The nanobody covered a mixed surface on its target, a peptidase C39 domain-containing protein from an Acidobacteriota bacterium. A glycine-rich, acidic loop near the start of the chain lay alongside short pieces of strand and the ends of two helices, which presented aromatic, aliphatic and lysine side chains. All the structures described here were computed, and every gain or loss of binding was a prediction, not an experimental result.

The target sequence was: MHLLGTILVACTLSSVLSAQGTGTTSPGEVPGGDASDNGVWLDVPFFPQRENGCGASSLAMVIQYWKSPPAGDPDVIFSSLYSEEQQGIPASRLTEYLEANGFHAFTFRGDLSEAKKHLLKGRPLIVSLKRSTLHYVVVVGFDEQEKVVLLNDPAVKKLSKMDEREFLKSWKPTDHWTLLAVPDGTLQ

The starting nanobody was: QVQLVESGGGLVQAGGSLRLSCAASGLTFSDYTMGWFRQAPGKEREFVAAITWDGSTKYADSVKGRFTISRDNSKNTQYLQMNSLKPEDTAVYYCAAALGRAFGTSRAYSYWGQGTQVTVSS

Predicted structure:
């Protein structure tokens, strides 16, 4: 794990995928209680990214899942953390920002079973996936019947479905890089 | 020490109304999603309604249109207005609190009240 702090994610998707998502698509009614164990869908706000801004958008989505605005403004995060030299936001800056803003931040090699346990406890995760390039997305849920992971992909859309096999294939090249952020006082 | 204290339960005839309250202490109320769950004897606990810190709401299908959840952040209190009550609404109603926007998943709620009995007679 000694090299995970050096992950740099450059979000190379076209600016044409800008700003259509306001992050307000309401999910359908969530079934009551734990009796429906087919999955979970967390109401994580959506913020489309600027070019190279997937880290800022992903961080904003997670922060605003936990805290009301003005916390987690994506433009403020981008301006504060973006590195022009590196054409992105270094992973270490994500965790530093979270720790400075009332969160405990944990980076680790993820596991799908453990990710589902976090999701069932209402904890979204930032992961780094590799397709053509490295890319940050927010894992917001899963569905056991369809065998999909639910993502807020700042380059694409809110609540994008990805087959679990494809998710794992995209996650493996980053050594399953995962960031869990929880507000101070939520872990006992 | 976090405490959630429900009030407003009781006996009511079918078609009647009740208003439940839940007063919270020991937490920063404006950071929490507040929820109501209910449990009838011999049944599993089920989601009723939730309201996020920014006012977004969700309801179980069985109560939609009859129940209204609200909150007053200045009083650290949430409310459940229950109208057109039916005998199947009879249950112990629990107040619950979660950080974040986790609506109907009971595992996401970190704090629970002791419950208040609602009994709807036919």

Residues are numbered sequentially along each chain, not by an antibody scheme. At the outset, CDR3 supplied most of the binder's contacts. Its L99 lay against target W66 and P183, R101 formed a salt bridge with target D43, F103 rested on the same aspartate, and R107 leaned on target L120. Outside CDR3, binder W53 met target K67 and S68, and the framework residue K64 paired with target E29. Each mutant was made from the running best and compared with it.

The first mutant carried R107L in CDR3, and predicted affinity increased. The arginine had touched target L120, whereas the leucine lay against both L120 and K121 at the end of that helix. A neutral, aliphatic side chain probably suited a patch made of a leucine and a lysine, since it could use their hydrocarbon surfaces without bringing a second positive charge near K121. This mutant became the running best.

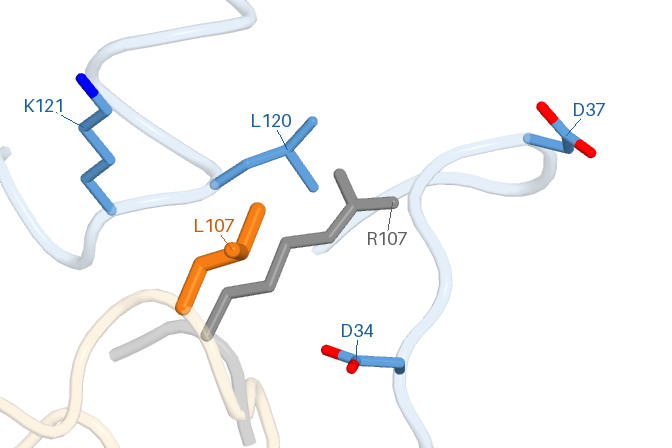
R107L is shown with target D34, D37, L120 and K121, with the old side chain in gray, the new one in orange and the target's residues in blue. Here and below, any dashes link polar atoms that lie close in one sampled model; the text follows the consensus of the predictions, so the two can differ.

The CDR3 replacements G104Y, L107F and A108I together were predicted to destabilize the complex severely, and no reliable binding arrangement emerged. Binder G104 had only grazed target G33 and D34, while A108 had skirted target L120, K121 and G122. All three replacements added bulk, so crowding was a plausible cause, although it could not be assigned to any one of them.

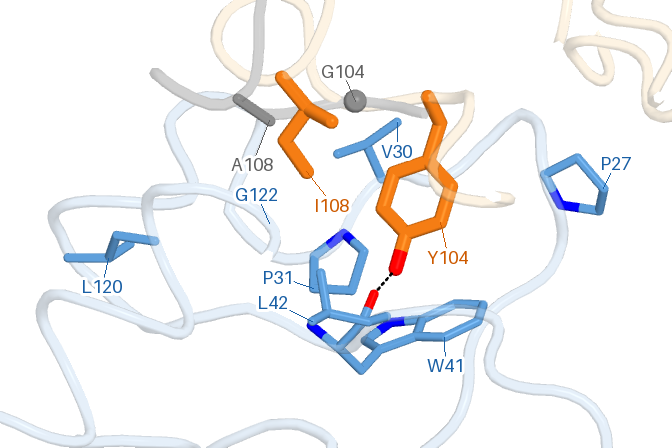
G104Y and A108I are shown among target residues including V30, P31, W41, L42 and L120.

A mutant combining W53E and K58F in CDR2 with L107V in CDR3 came out far behind in the prediction and could not be placed on the target with confidence. In the running best, binder W53 spread over target W66, K67 and S68, and glutamate would offer little of that broad, flat surface. Valine also shortened the side chain facing target L120 and K121, while binder K58 had made only glancing contact with the loop around target V30. The separate effects remained unresolved.

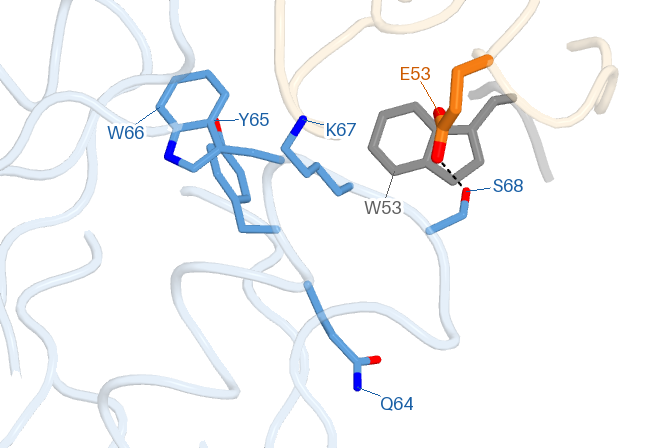
W53E is shown beside target Q64, Y65, W66, K67 and S68.

With L99R, A102N and G104S, all in CDR3, the modelled interface deteriorated sharply. Yet R99 still lay on target W66 and P183, N102 hydrogen-bonded to target Y65, and S104 made hydrogen bonds along target G33, D34 and A35. Binder A108 also settled against target K121. These contacts did not explain the loss. Placing a charge on the nonpolar W66 and P183 patch may have been costly, and new hydrogen bonds need not repay the water they displace, but neither possibility was isolated.

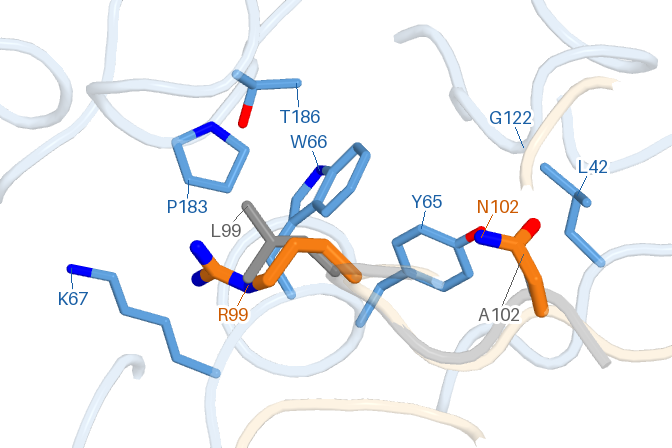
L99R and A102N are shown with target residues including Y65, W66, K67 and P183.

The R101N mutant was expected to be a much weaker binder, and its position on the target was uncertain. The arginine had formed a salt bridge with target D43, donated a hydrogen bond to that residue's backbone, and lain along target P45 and Y65. Its own backbone was also hydrogen-bonded to the backbone of Y65. Asparagine is polar, but it presumably lacked both the reach and the charge to take over this role.

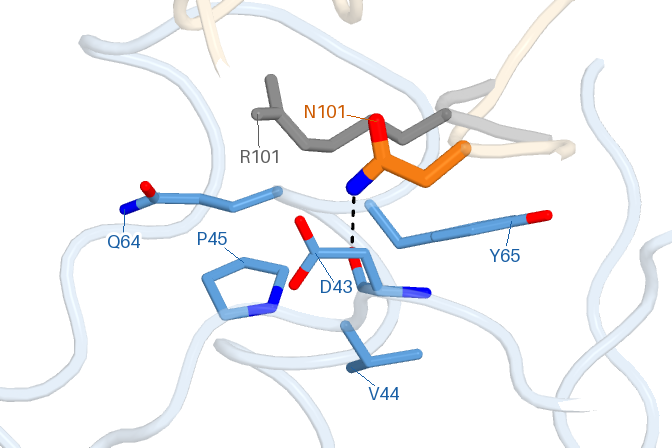
R101N is shown with target D43, V44, P45, Q64 and Y65.

R101P at the same position also lowered predicted affinity greatly, again without a dependable model of the complex. Like asparagine, proline could not form the salt bridge with target D43. It also restricts the backbone and has no amide hydrogen, which may have further disturbed the pairing with target Y65.

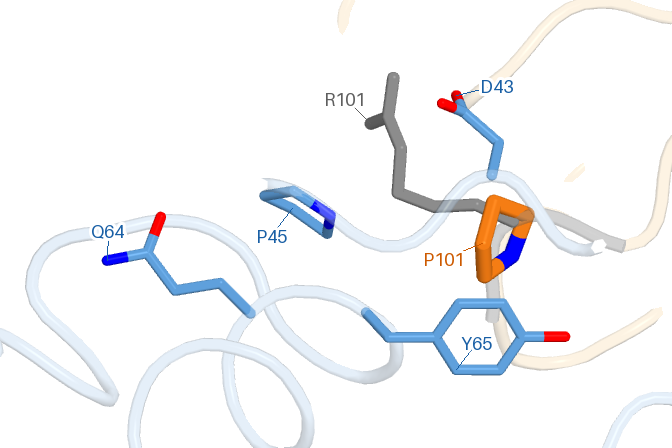
R101P, laid onto the earlier design's pose, is shown near target D43, P45, Q64 and Y65.

G104Q came out behind in the prediction. Where the glycine had brushed target G33 and D34, the glutamine made only faint contact with target V30, P31, G33 and W41. The longer side chain thus found no firm partner, and it may have cost CDR3 the close approach or backbone freedom that glycine allows. The mutants containing tyrosine or serine here had also been predicted to be weaker, although each carried other replacements.

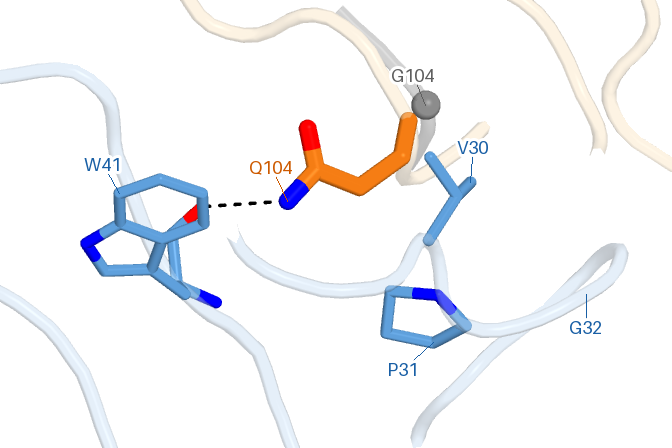
G104Q is shown with target V30, P31, G32 and W41.

Y59L in CDR2 left predicted affinity essentially unchanged. Neither the tyrosine nor the leucine kept any lasting contact with the target, which was consistent with a position outside the interface. The replacement was not carried forward.

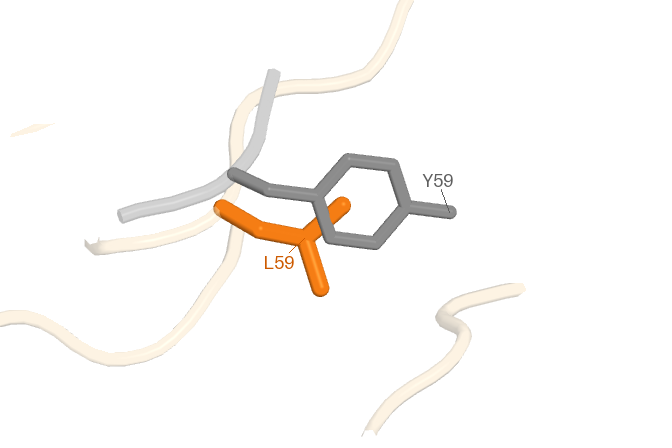
Y59L is shown alone, with no target residue close enough to be drawn.

L99I in CDR3 was predicted to destabilize the complex substantially. Leucine had spanned target W66 and P183, whereas isoleucine retained only W66. The two side chains are isomers of similar hydrophobicity, but isoleucine branches nearer the backbone, so this patch appeared to be sensitive to shape. Nonpolar character alone was not enough, and neither was touching both residues, as arginine had done in the earlier triple mutant.

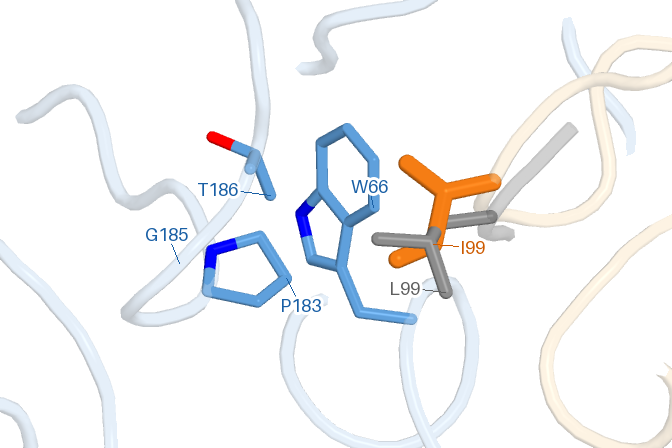
L99I is shown with target W66, P183, G185 and T186.

When G100F was introduced into the neighbouring position, predicted affinity fell steeply and no convincing placement was found. The glycine had passed lightly over target Y65 and W66, between the well-anchored binder residues L99 and R101. Although a phenyl ring might seem a natural partner for two aromatic residues, there was probably no room for one without displacing the loop.

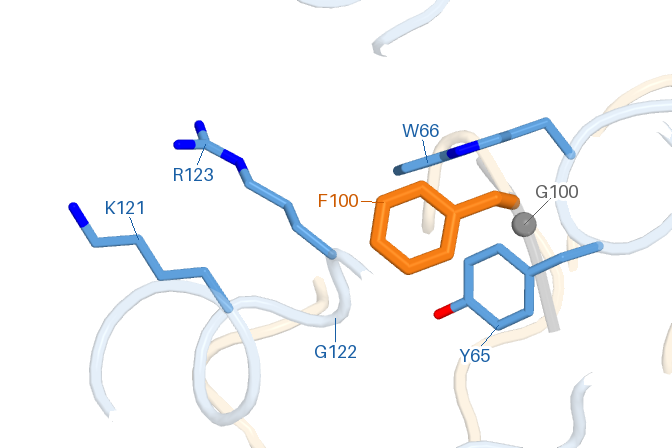
G100F, laid onto the earlier design's pose, is shown near target Y65, W66, K121, G122 and R123.

The CDR3 mutant S106R was expected to be a stronger binder. The serine had hydrogen-bonded to target D34, while the arginine held no persistent contact, so direct interactions did not account for the gain. One possibility was a longer-range attraction between the new positive charge and the target's acidic loop. S106R joined R107L in the running best.

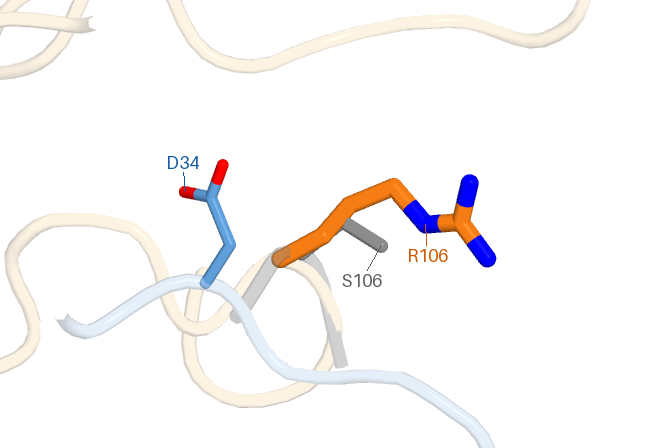
S106R is shown beside target D34.

The modelled interface improved with T52S, S56G and K58Y in CDR2. Positions 52 and 56 had no stable contact with the target before or after. Binder K58 had just reached target D43, whereas Y58 hydrogen-bonded to it and rested against target V30 and P31, a dual role well suited to a ring bearing a hydroxyl group. The whole binder also shifted. Its F103 now lay against target P31, G104 formed a backbone hydrogen bond with the backbone of P31, and R106 gained a salt bridge with target D34. In exchange, binder T105 lost its packing on target L120, and L107 left both L120 and K121. The tyrosine offered the most visible explanation, but the gain belonged to the three replacements as a group, and all were kept in the running best.

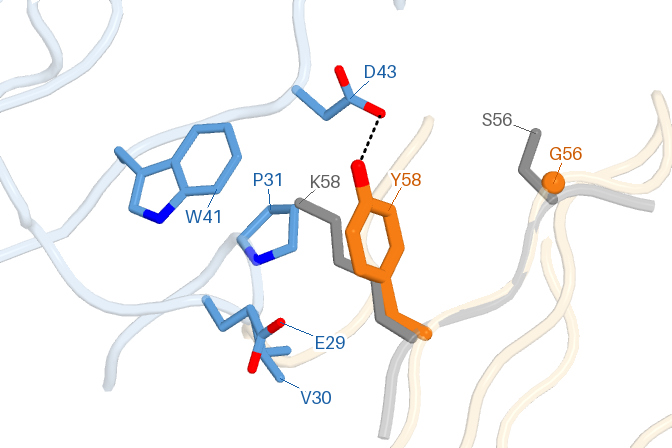
K58Y and S56G are shown with target E29, V30, P31, W41 and D43.

A108Q in CDR3 caused a large decrease in predicted affinity, leaving the binding mode undefined. The alanine had sat at the margin of target K121 and G122, hardly touching either. Such light contact need not mean that space is available, and the longer glutamine may have collided with the end of the helix or disturbed the binder's own loop.

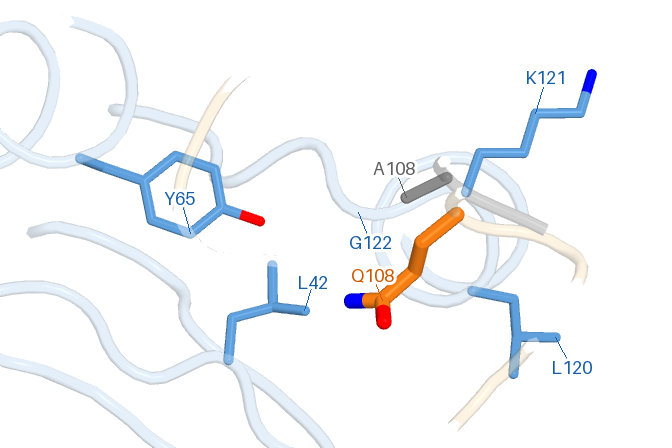
A108Q is shown with target L42, Y65, L120, K121 and G122.

A108V likewise came out far behind in the prediction, with no trustworthy model of the bound state. Valine is nonpolar and only modestly larger than the alanine that had bordered target K121 and G122. Taken with the glutamine mutant and the earlier combination containing isoleucine, this suggested a limit on size rather than on polarity.

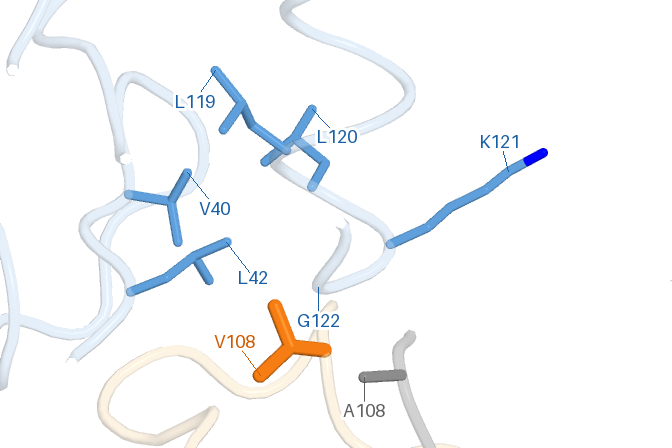
A108V is shown with target V40, L42, L119, L120, K121 and G122.

Combining Y58R in CDR2 with F103V and T105R in CDR3 was predicted to destabilize the complex greatly, and the binder had no well-defined position. The mutant removed both aromatic rings that had met target P31 and D43. It also put a long, charged side chain in place of T105, which had been loosely surrounded by target residues including V40, L42, L119, L120 and K121. Lost packing and crowding were both plausible, but could not be separated.

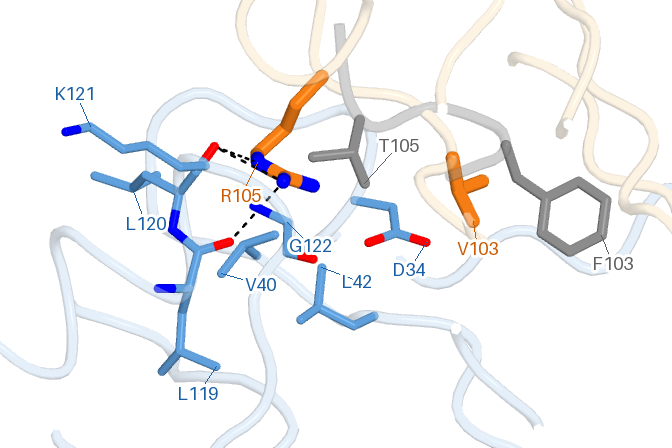
T105R and F103V are shown among target residues including D34, V40, L42, L120 and K121.

R101M gave what was expected to be a far weaker binder, whose placement again remained unresolved. Methionine is long and flexible enough that it might have mimicked the arginine's contact with target P45 and Y65, but it could supply neither the salt bridge nor the side-chain hydrogen bond to target D43. Since asparagine, proline and methionine fared similarly, the charged, hydrogen-bonding tip of the arginine was probably the critical feature.

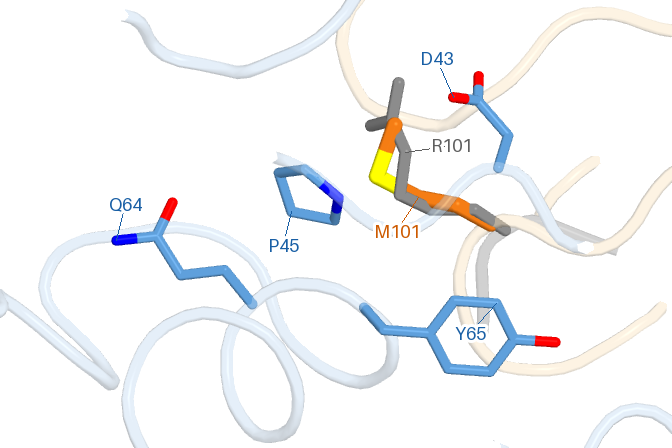
R101M is shown with target D43, P45, Q64 and Y65.

The best design overall therefore carried T52S, S56G, K58Y, S106R and R107L. It came out far ahead of the starting nanobody in the prediction, and its interface was modelled with confidence.

Its sequence was: QVQLVESGGGLVQAGGSLRLSCAASGLTFSDYTMGWFRQAPGKEREFVAAISWDGGTYYADSVKGRFTISRDNSKNTQYLQMNSLKPEDTAVYYCAAALGRAFGTRLAYSYWGQGTQVTVSS

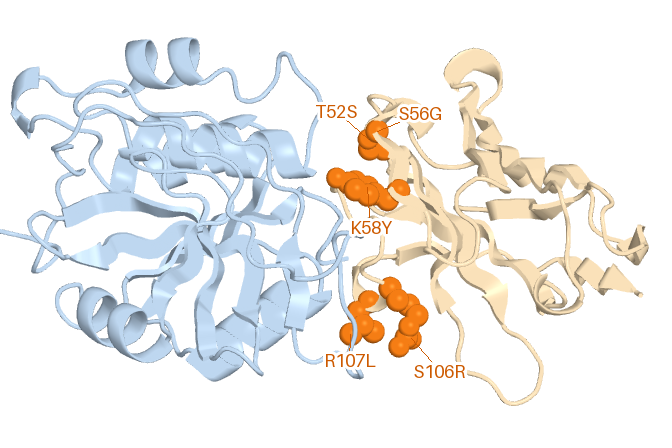
The whole final complex is shown with the target in pale blue, the binder in pale orange and the side chains that differ from the start as orange spheres.

For this target, the predictions favored a binder anchored by arginine at position 101, which engaged target D43, P45 and Y65, and by leucine at 99, which fitted target W66 and P183. Aromatic side chains flanked these anchors, with W53 covering target Y65 to S68, Y58 linking target V30 and P31 to D43, and F103 lying on target P31 and D43, though none of the three was tested alone. Positive charge suited the acidic loop, where binder R106 paired with target D34 and K64 with target E29. In the framework, F47 rested on target V30, and D61 left an untested like-charge pairing with target E29. Leucine was preferred to arginine at binder position 107, although its contacts disappeared when the pose shifted. The predictions argued against removing the charge at 101, altering the shape of the side chain at 99, or enlarging G100, G104 and A108, whose small size seemed to let CDR3 lie close to the target.